# Mutating a minibinder against a clostridial MarR regulator

The starting design is a 74-residue minibinder with three helices. Its target is a MarR family winged helix-turn-helix transcriptional regulator from Clostridia, possibly just one domain of it.

Target sequence: MWEPDEQLLWVLKKLNMDAELLMNRVYEDMGLTAAQGAVLLFILEYPDGTLCSTNIHRILGVARPTVSGLLKRLREKGYIEFRPGPKDDRQKIILVTPRARLLKEALDLRMLEMEHRVLNGITPRDEQTLRSCFRQMDRNLRACRNIYG

Starting binder sequence: MSEIEEAREVFEELRAEYLEVYRRRAREVGEDEEAIARQTRQVGESLDILFRMLEEGRISLERFYRQFDRFLSR

Backbone model:
Amino acid sequence: MWEPDEQLLWVLKKLNMDAELLMNRVYEDMGLTAAQGAVLLFILEYPDGTLCSTNIHRILGVARPTVSGLLKRLREKGYIEFRPGPKDDRQKIILVTPRARLLKEALDLRMLEMEHRVLNGITPRDEQTLRSCFRQMDRNLRACRNIYG
Amino acid sequence: MSEIEEAREVFEELRAEYLEVYRRRAREVGEDEEAIARQTRQVGESLDILFRMLEEGRISLERFYRQFDRFLSR
């Protein structure tokens, strides 16, 4: 239990950690490890044909061997396919399958359900205020990154 | 009749159609029948929560109908 005056950035960090554990439970219910689910969802945010096996690690910020193993597992489970690149057939273009798209549909609904549970005891008016505050914090954090980054 | 009362009247039909399409697509991608039954039950429960969120004012009517339109139009 946090103290009432605990710094908000520490509270946000703790909440994020707990939310990630909840999301991992959803991934496990769908037969994915947390890492597999995260990579698959990331791939699903891109149009087919825009990601490839040789440079996805830079976009993700993850080591090449780790990403290669995750992609292999996703292909084995039928969520992605590889196609030879137009300029170099050793470069594997990543394509998502209908099975991945159906999984995404179910996952999005499960995330809505989990959000509803997390918001239990919070009124719609307070939720609206919370969202407004988060939008302002997002703007402020981006400004801070420009100063420090 | 309010727009939410209209949504209530059609929700069970939209829900049933959504689950039927979901079952069909799950079979098309090779899910076994046990997995299809489990997934369909979970999706149905999540759709029930989606409708409750509409009743509570947490999502808009547009957001509610978009869930069905996007999926059923594919």
């Amino acid at each position: 239990m946090w103290e009432p005056d605990e710094q908000l950035l520490w509270v946000l960090k703790k909440l994020n950690m707990d939310a990630e554990l909840l999301m991992n439970r959803v991934y496990e219910d769908m037969g994915l490890t947390a890492a597999q689910g995260a990579v698959l969802l990331f791939i699903l945010e891109y149009p087919d044909g825009t990601l490839c096996s040789t440079n996805i690690h830079r976009i993700l910020g993850v080591a090449r061997p780790t990403v290669s193993g995750l992609l292999k597992r996703l292909r084995e489970k039928g969520y992605i396919e590889f196609r030879p690149g137009p300029k170099d057939d050793r470069q594997k273009i990543i394509l998502v399958t209908p099975r991945a798209r159906l999984l995404k549909e179910a996952l999005d609904l499960r995330m809505l359900e989990m959000e509803h549970r997390v918001l239990n005891g919070i009124t719609p008016r307070d939720e609206q205020t919370l969202r407004s505050c988060f939008r302002q914090m997002d703007r402020n954090l981006r400004a801070c990154r420009n100063i420090y980054g | 009749m309010s727009e939410i009362e209209e949504a209530r009247e059609v929700f069970e039909e939209l829900r049933a159609e959504y689950l039927e399409v979901y079952r069909r697509r799950a079979r098309e991608v090779g899910e076994d029948e046990e997995a299809i039954a489990r997934q369909t039950r979970q999706v149905g429960e999540s759709l029930d929560i989606l409708f409750r969120m509409l009743e509570e004012g947490r999502i808009s009517l547009e957001r509610f109908y978009r869930q069905f339109d996007r999926f059923l139009s594919r």

The binder lies along the target's helical stretch from P98 to H116. Its first helix and the following loop cover target P98 to L109, its second helix runs past target L109, E113 and H116, and its third touches target L102, E105 and L109. Binder R58 reaches farther, to target I122, P124 and E127.

Every structure and binding outcome here is computed, not measured. Each design mutates the working design, the best so far, and is compared with it.

## M53->L

What does leucine do at this second-helix position? The design is predicted to bind more weakly. Binder L53 rests against target H116 as methionine did, but binder E56 loses its hydrogen bond to that histidine. The branched side chain may fit less comfortably.

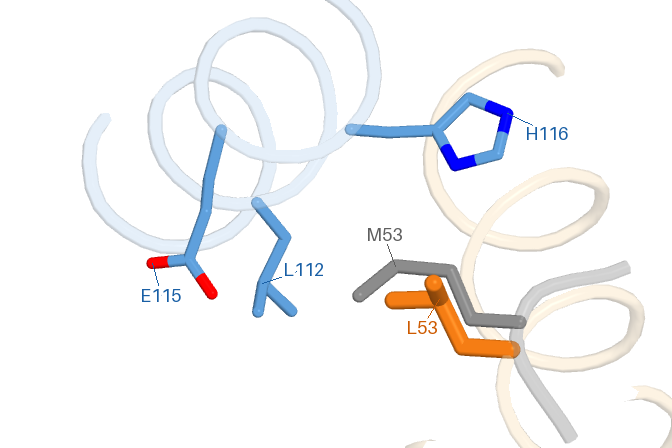
M53->L near target L112, E115 and H116, with the old side chain gray, the new one orange and target residues blue. Throughout, dashed lines are the polar contacts of just the one model drawn; a bond that most other predictions lack is treated as absent in the text.

## M53->F

How does an aromatic ring fare there? Predicted binding is again weaker. Contact with target H116 survives, while binder R58 comes away from target P124. Both substitutions suggest that methionine's flexibility suits this spot, beyond simple hydrophobicity.

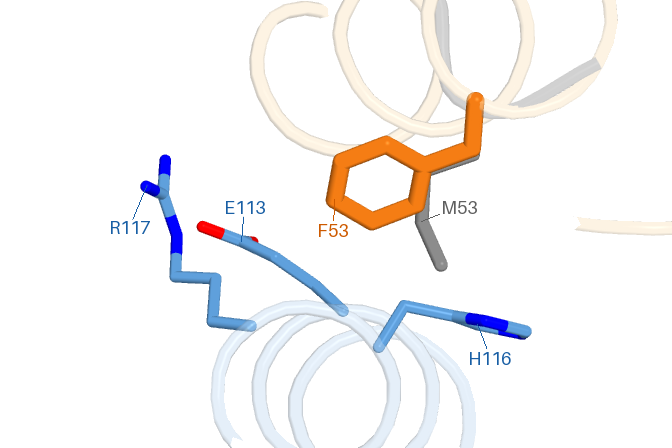
M53->F near target E113, H116 and R117, with the old binder overlaid on the new pose.

## S46->F/L47->E/F71->M

What follows from changing helices two and three together? The design is predicted to bind much more weakly, and no reliable pose emerges. Binder S46 and L47 lay against target L109, and binder F71 against target L102 and E105. Bulk and charge beside L109 are plausible culprits, though neither is isolated.

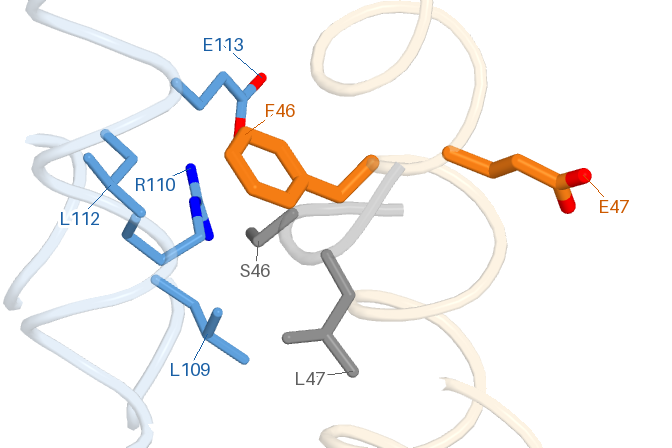
S46->F and L47->E near target L109, R110, L112 and E113.

## R58->L

How does leucine compare with this loop arginine? Predicted binding weakens sharply. Leucine still touches target P124, but cannot reproduce arginine's hydrogen bond to the target I122 backbone or its salt bridge with target E127. Hydrogen bonds from binder Y18 and E56 also vanish. Arginine probably anchors this end of the interface.

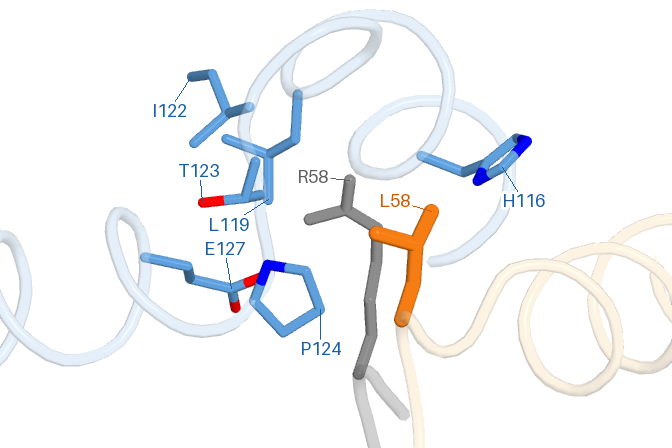
R58->L near target H116, I122, P124 and E127.

## Q39->L

What about a leucine in the second helix? This one is predicted to bind more tightly and becomes the working design. Binder Q39 had no consistent partner, whereas leucine grazes target M30. A nonpolar neighbor may suit that methionine, but so faint a contact explains little.

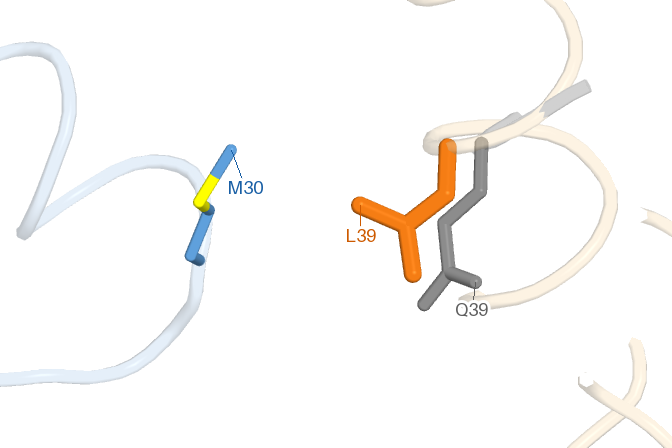
Q39->L near target M30.

## Y18->N

What happens with asparagine in the first helix? Much weaker binding is predicted. Binder Y18 hydrogen-bonded to target E105 and covered target L109, and the shorter asparagine holds neither. Binder R25 picks up a salt bridge with E105, but that apparently cannot replace a residue offering both a ring and a hydroxyl.

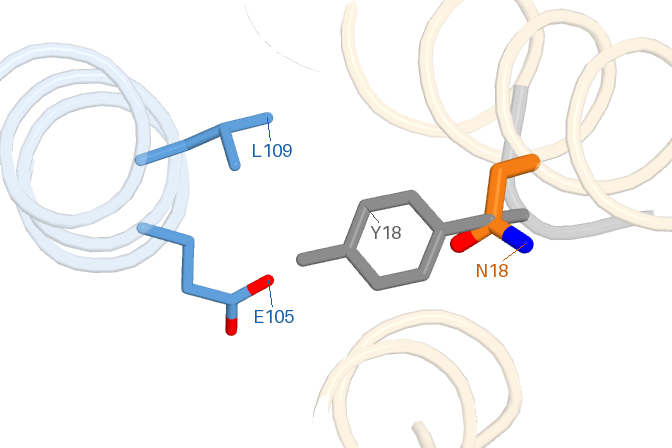
Y18->N near target E105 and L109.

## A26->S/S46->L/R52->M

How does this combination compare? It is predicted to bind more weakly. Binder positions 26 and 52 stay marginal to the interface. Binder L46 gives up serine's hydrogen bond to target E113 and presses against target L109, R110 and E113, while binder Y22 and V43 leave target A106. The extra bulk may prop the helices apart.

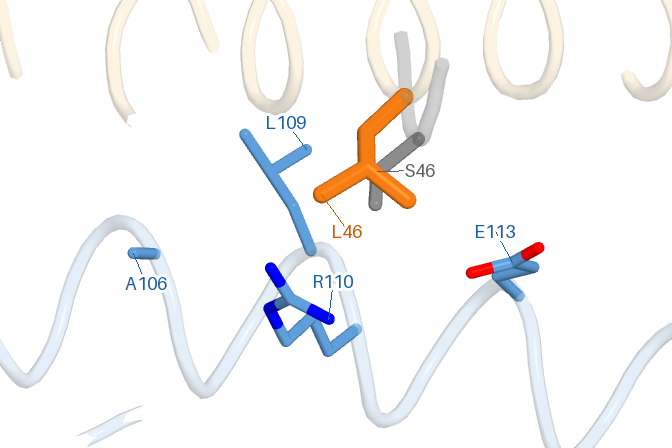
S46->L near target A106, L109, R110 and E113.

## R25->I/E31->W/I49->R

What do these mutations do together? Predicted binding falls steeply. Binder I25 keeps contact with target L102, and binder W31 trades a salt bridge with target R99 for packing against target Y79 and R99. Binder R49 pairs with target E113, but leaves target H116 and approaches the positive target R110. Repulsion may contribute, though no single mutation can be blamed.

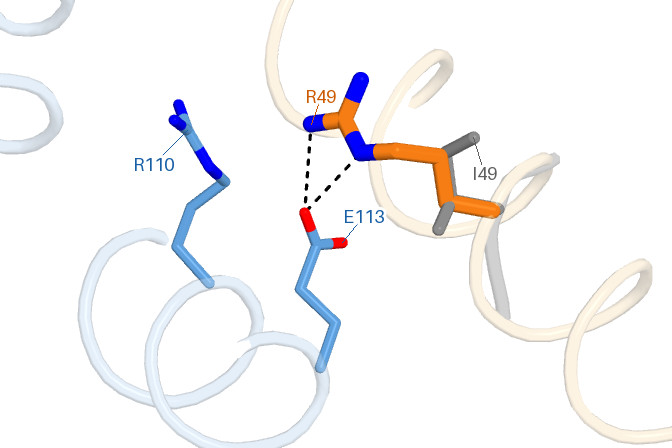
I49->R near target R110 and E113, with the old binder overlaid on the new pose.

## I49->E/R58->K/Q67->L

Where do glutamate, lysine and leucine leave the design? It is predicted to bind far more weakly. Binder E49 forms a salt bridge with target R117, and binder position 67 moves from target L109 to L112. Binder K58 hydrogen-bonds to target N120, abandoning arginine's partners, target I122, P124 and E127. Positive charge alone may not be enough there.

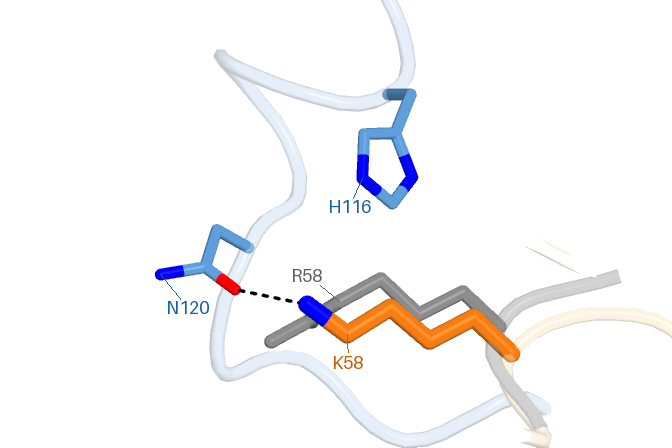
R58->K near target H116 and N120, with the old binder overlaid on the new pose.

## E31->F/R52->A

What comes of phenylalanine in the first loop and alanine in helix two? Tighter binding is predicted, making this the working design. Binder F31 exchanges the salt bridge with target R99 for packing against target Y79, R99 and L103, and binder V29 and Y22 gain hydrogen bonds involving backbone atoms. Binder position 52 loses only a glancing contact with target H116. The ring probably suits this largely nonpolar patch, though its effect is not isolated.

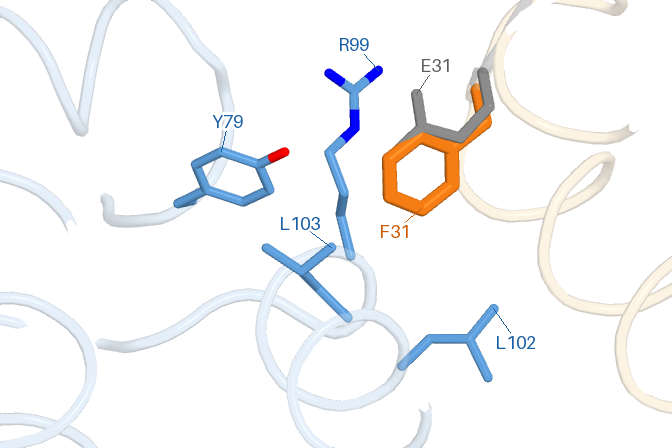
E31->F near target Y79, R99, L102 and L103.

## I49->R/R58->K/Q67->L

What if arginine at 49 accompanies the lysine and leucine? The prediction is for far weaker binding. Binder R49 sits near the like-charged target R117, binder K58 only brushes target N120, and binder L67 again meets target L112. Either charge at 49 gives a large drop, which casts suspicion on the shared mutations, especially the lysine.

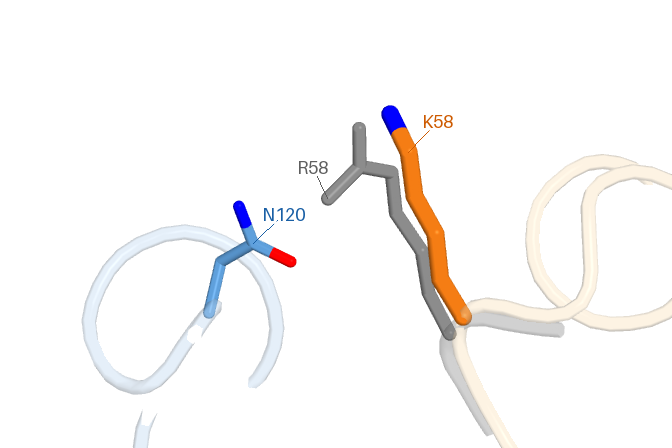
R58->K near target N120, with the old binder overlaid on the new pose.

## S46->A

What does removing this hydroxyl do? Predicted binding is about the same, and the working design keeps serine. Binder A46 stays against target L109 without the hydrogen bond to target E113, so that bond appears dispensable.

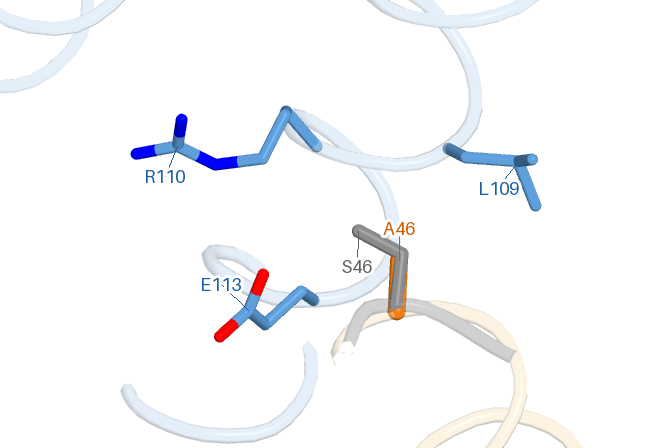
S46->A near target L109, R110 and E113.

## Q42->L/S46->A/I49->A

How does that alanine fare with further second-helix mutations? The design is predicted to bind more tightly and becomes the working design. Binder L42 settles against target D29 and M30, which glutamine only skimmed. Binder A49 keeps target E113 but releases H116, and binder E45 gains a salt bridge with target R110, despite lying near E113. Since S46->A alone changed little, the gain probably involves position 42, 49 or both.

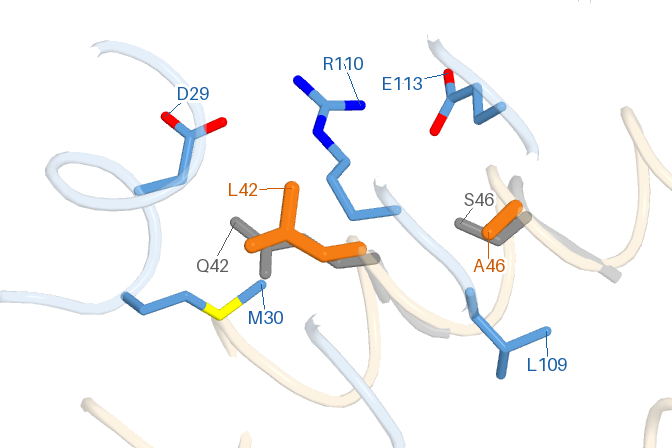
S46->A and Q42->L near target D29, M30, L109, R110 and E113.

## F31->E/A49->S/M53->S

What is the effect of polar side chains at these sites? Binding is predicted to be much weaker. Binder E31 regains its salt bridge with target R99 but loses target Y79 and L103. Binder S49 and S53 hydrogen-bond to target E113 and H116, respectively. These polar links seem a poor exchange for nonpolar packing, perhaps because water competes for them.

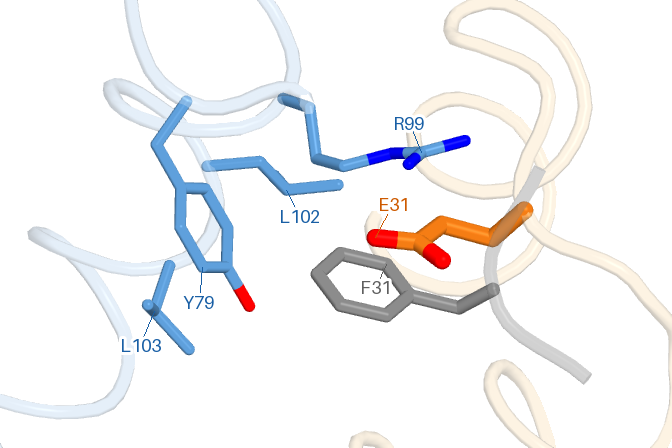
F31->E near target Y79, R99, L102 and L103.

## E45->A/A46->T

How do these neighboring mutations play out? They bring a large drop in predicted binding. Binder A45 loses the salt bridge with target R110. Binder T46 touches target L109, R110 and E113 and hydrogen-bonds to E113, while the backbone of binder V29 and G30 lets go of target R99. The lost charge pair, the added bulk or both could be responsible.

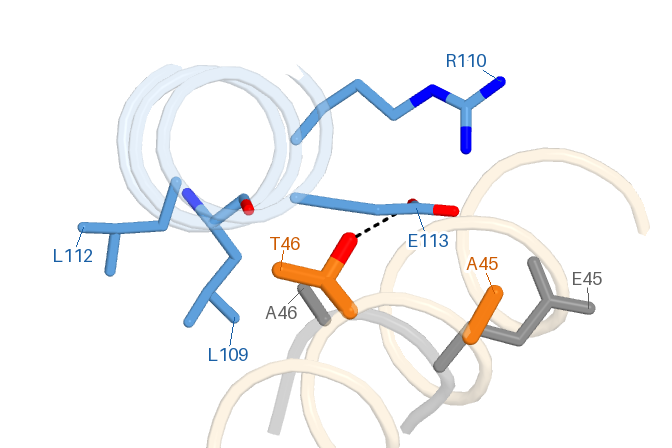
A46->T and E45->A near target L109, R110, L112 and E113.

## A46->P/A49->G/L50->V

What do proline, glycine and valine do in helix two? The design is predicted to bind much more weakly. Binder P46 adds contact with target R110 and E113, binder G49 loses E113, and binder V50 remains peripheral. Binder F31 and L39 both leave target L103. Proline and glycine tend to destabilize helices, which may explain the distant losses.

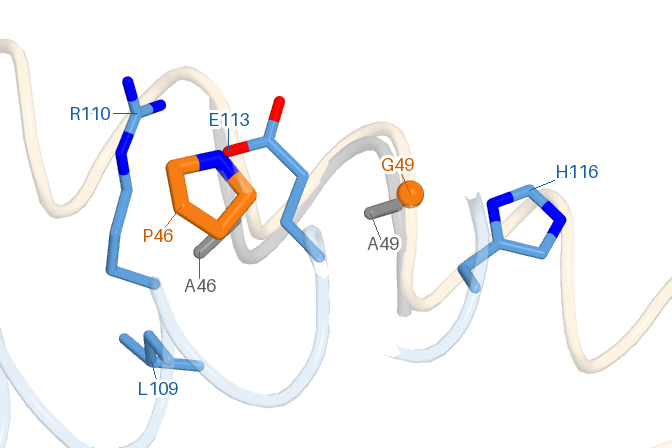
A46->P and A49->G near target L109, R110, E113 and H116.

## E56->W/R58->W

What about tryptophans around the second loop? Predicted binding is far weaker, and the pose shifts. Binder W56 loses glutamate's hold on target H116. Binder W58 lies against target R117 and N120, forfeiting the salt bridge with target E127 and hydrogen bonds to the target L119 and I122 backbone. Bulk seems unable to replace those directed interactions.

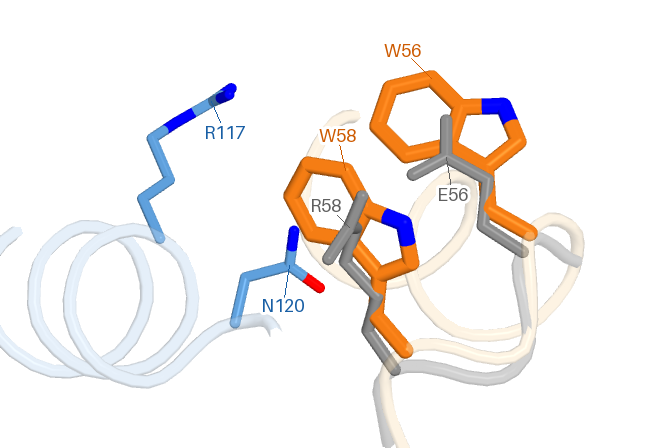
R58->W and E56->W near target R117 and N120, with the old binder overlaid on the new pose.

## A46->H/M53->D/F71->E

How does the interface respond to histidine and acidic residues? Far weaker binding is predicted, with no dependable pose. Binder A46, M53 and F71 had covered target L109, H116 and L102, respectively. Histidine may crowd its site, and glutamate at 71 may repel target E105, but without a pose these remain guesses.

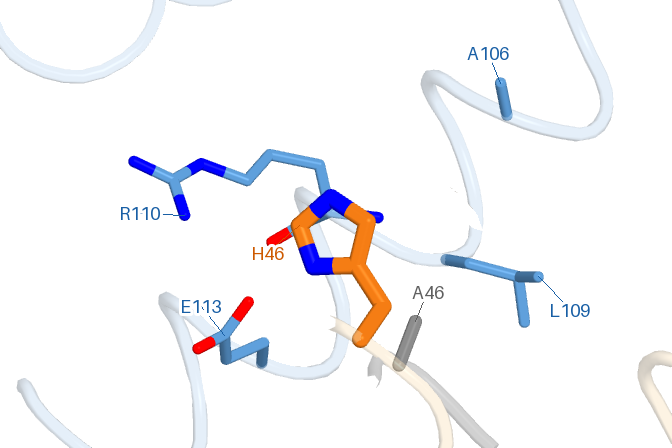
A46->H near target A106, L109, R110 and E113.

## F31->Y

What does a hydroxyl on this ring change? Predicted binding is essentially unchanged, so phenylalanine stays. Binder Y31 keeps target Y79 and R99 and gains a hydrogen bond to R99's backbone, but loses target L103. The changes may roughly cancel.

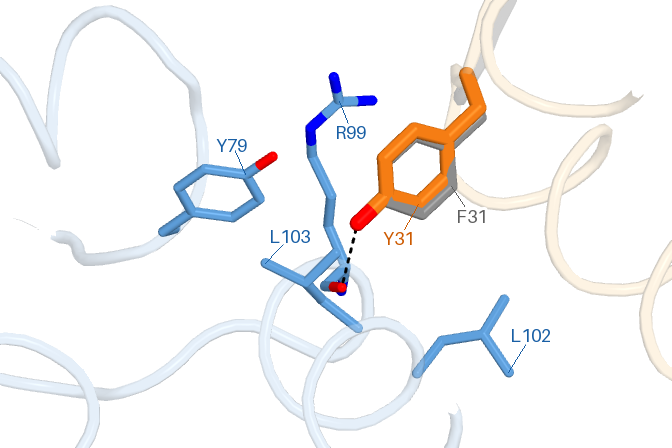
F31->Y near target Y79, R99, L102 and L103.

## The final design

The best design carries E31->F/Q39->L/Q42->L/S46->A/I49->A/R52->A. It is predicted to bind far more tightly than the start, with a confidently modelled interface.

Final binder sequence: MSEIEEAREVFEELRAEYLEVYRRRAREVGFDEEAIARLTRLVGEALDALFAMLEEGRISLERFYRQFDRFLSR

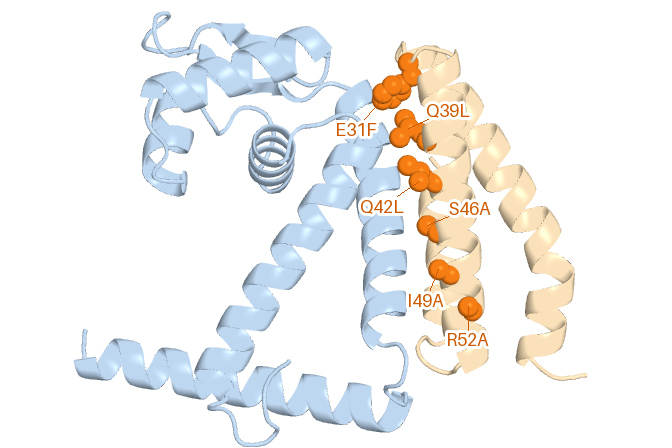
The final complex, with the target pale blue, the binder pale orange and side chains that differ from the start as orange spheres.

## What this target wants

The predictions favor nonpolar coverage held between specific polar contacts. At one end, they favor phenylalanine or tyrosine at binder position 31, against target Y79 and R99, and leucines at binder 39 and 42, near target L103 and M30. In the middle, binder Y18 serves both target E105 and L109, while binder Y22, L47 and F71 cover the strip from target L102 to L109. The predictions favor alanine or serine at binder 46 and accommodate alanine at 49, with binder E45 pairing with target R110.

At the other end, they favor binder M53 and E56 against target H116, and arginine at binder 58, reaching the target's loop backbone and E127.

They argue against replacing binder Y18, M53 or R58. Larger residues at binder 46, charges at 49, and proline or glycine in helix two also look best avoided, although these appear only in combinations. A new hydrogen bond or salt bridge is no guarantee of tighter predicted binding when it comes at the expense of existing contacts.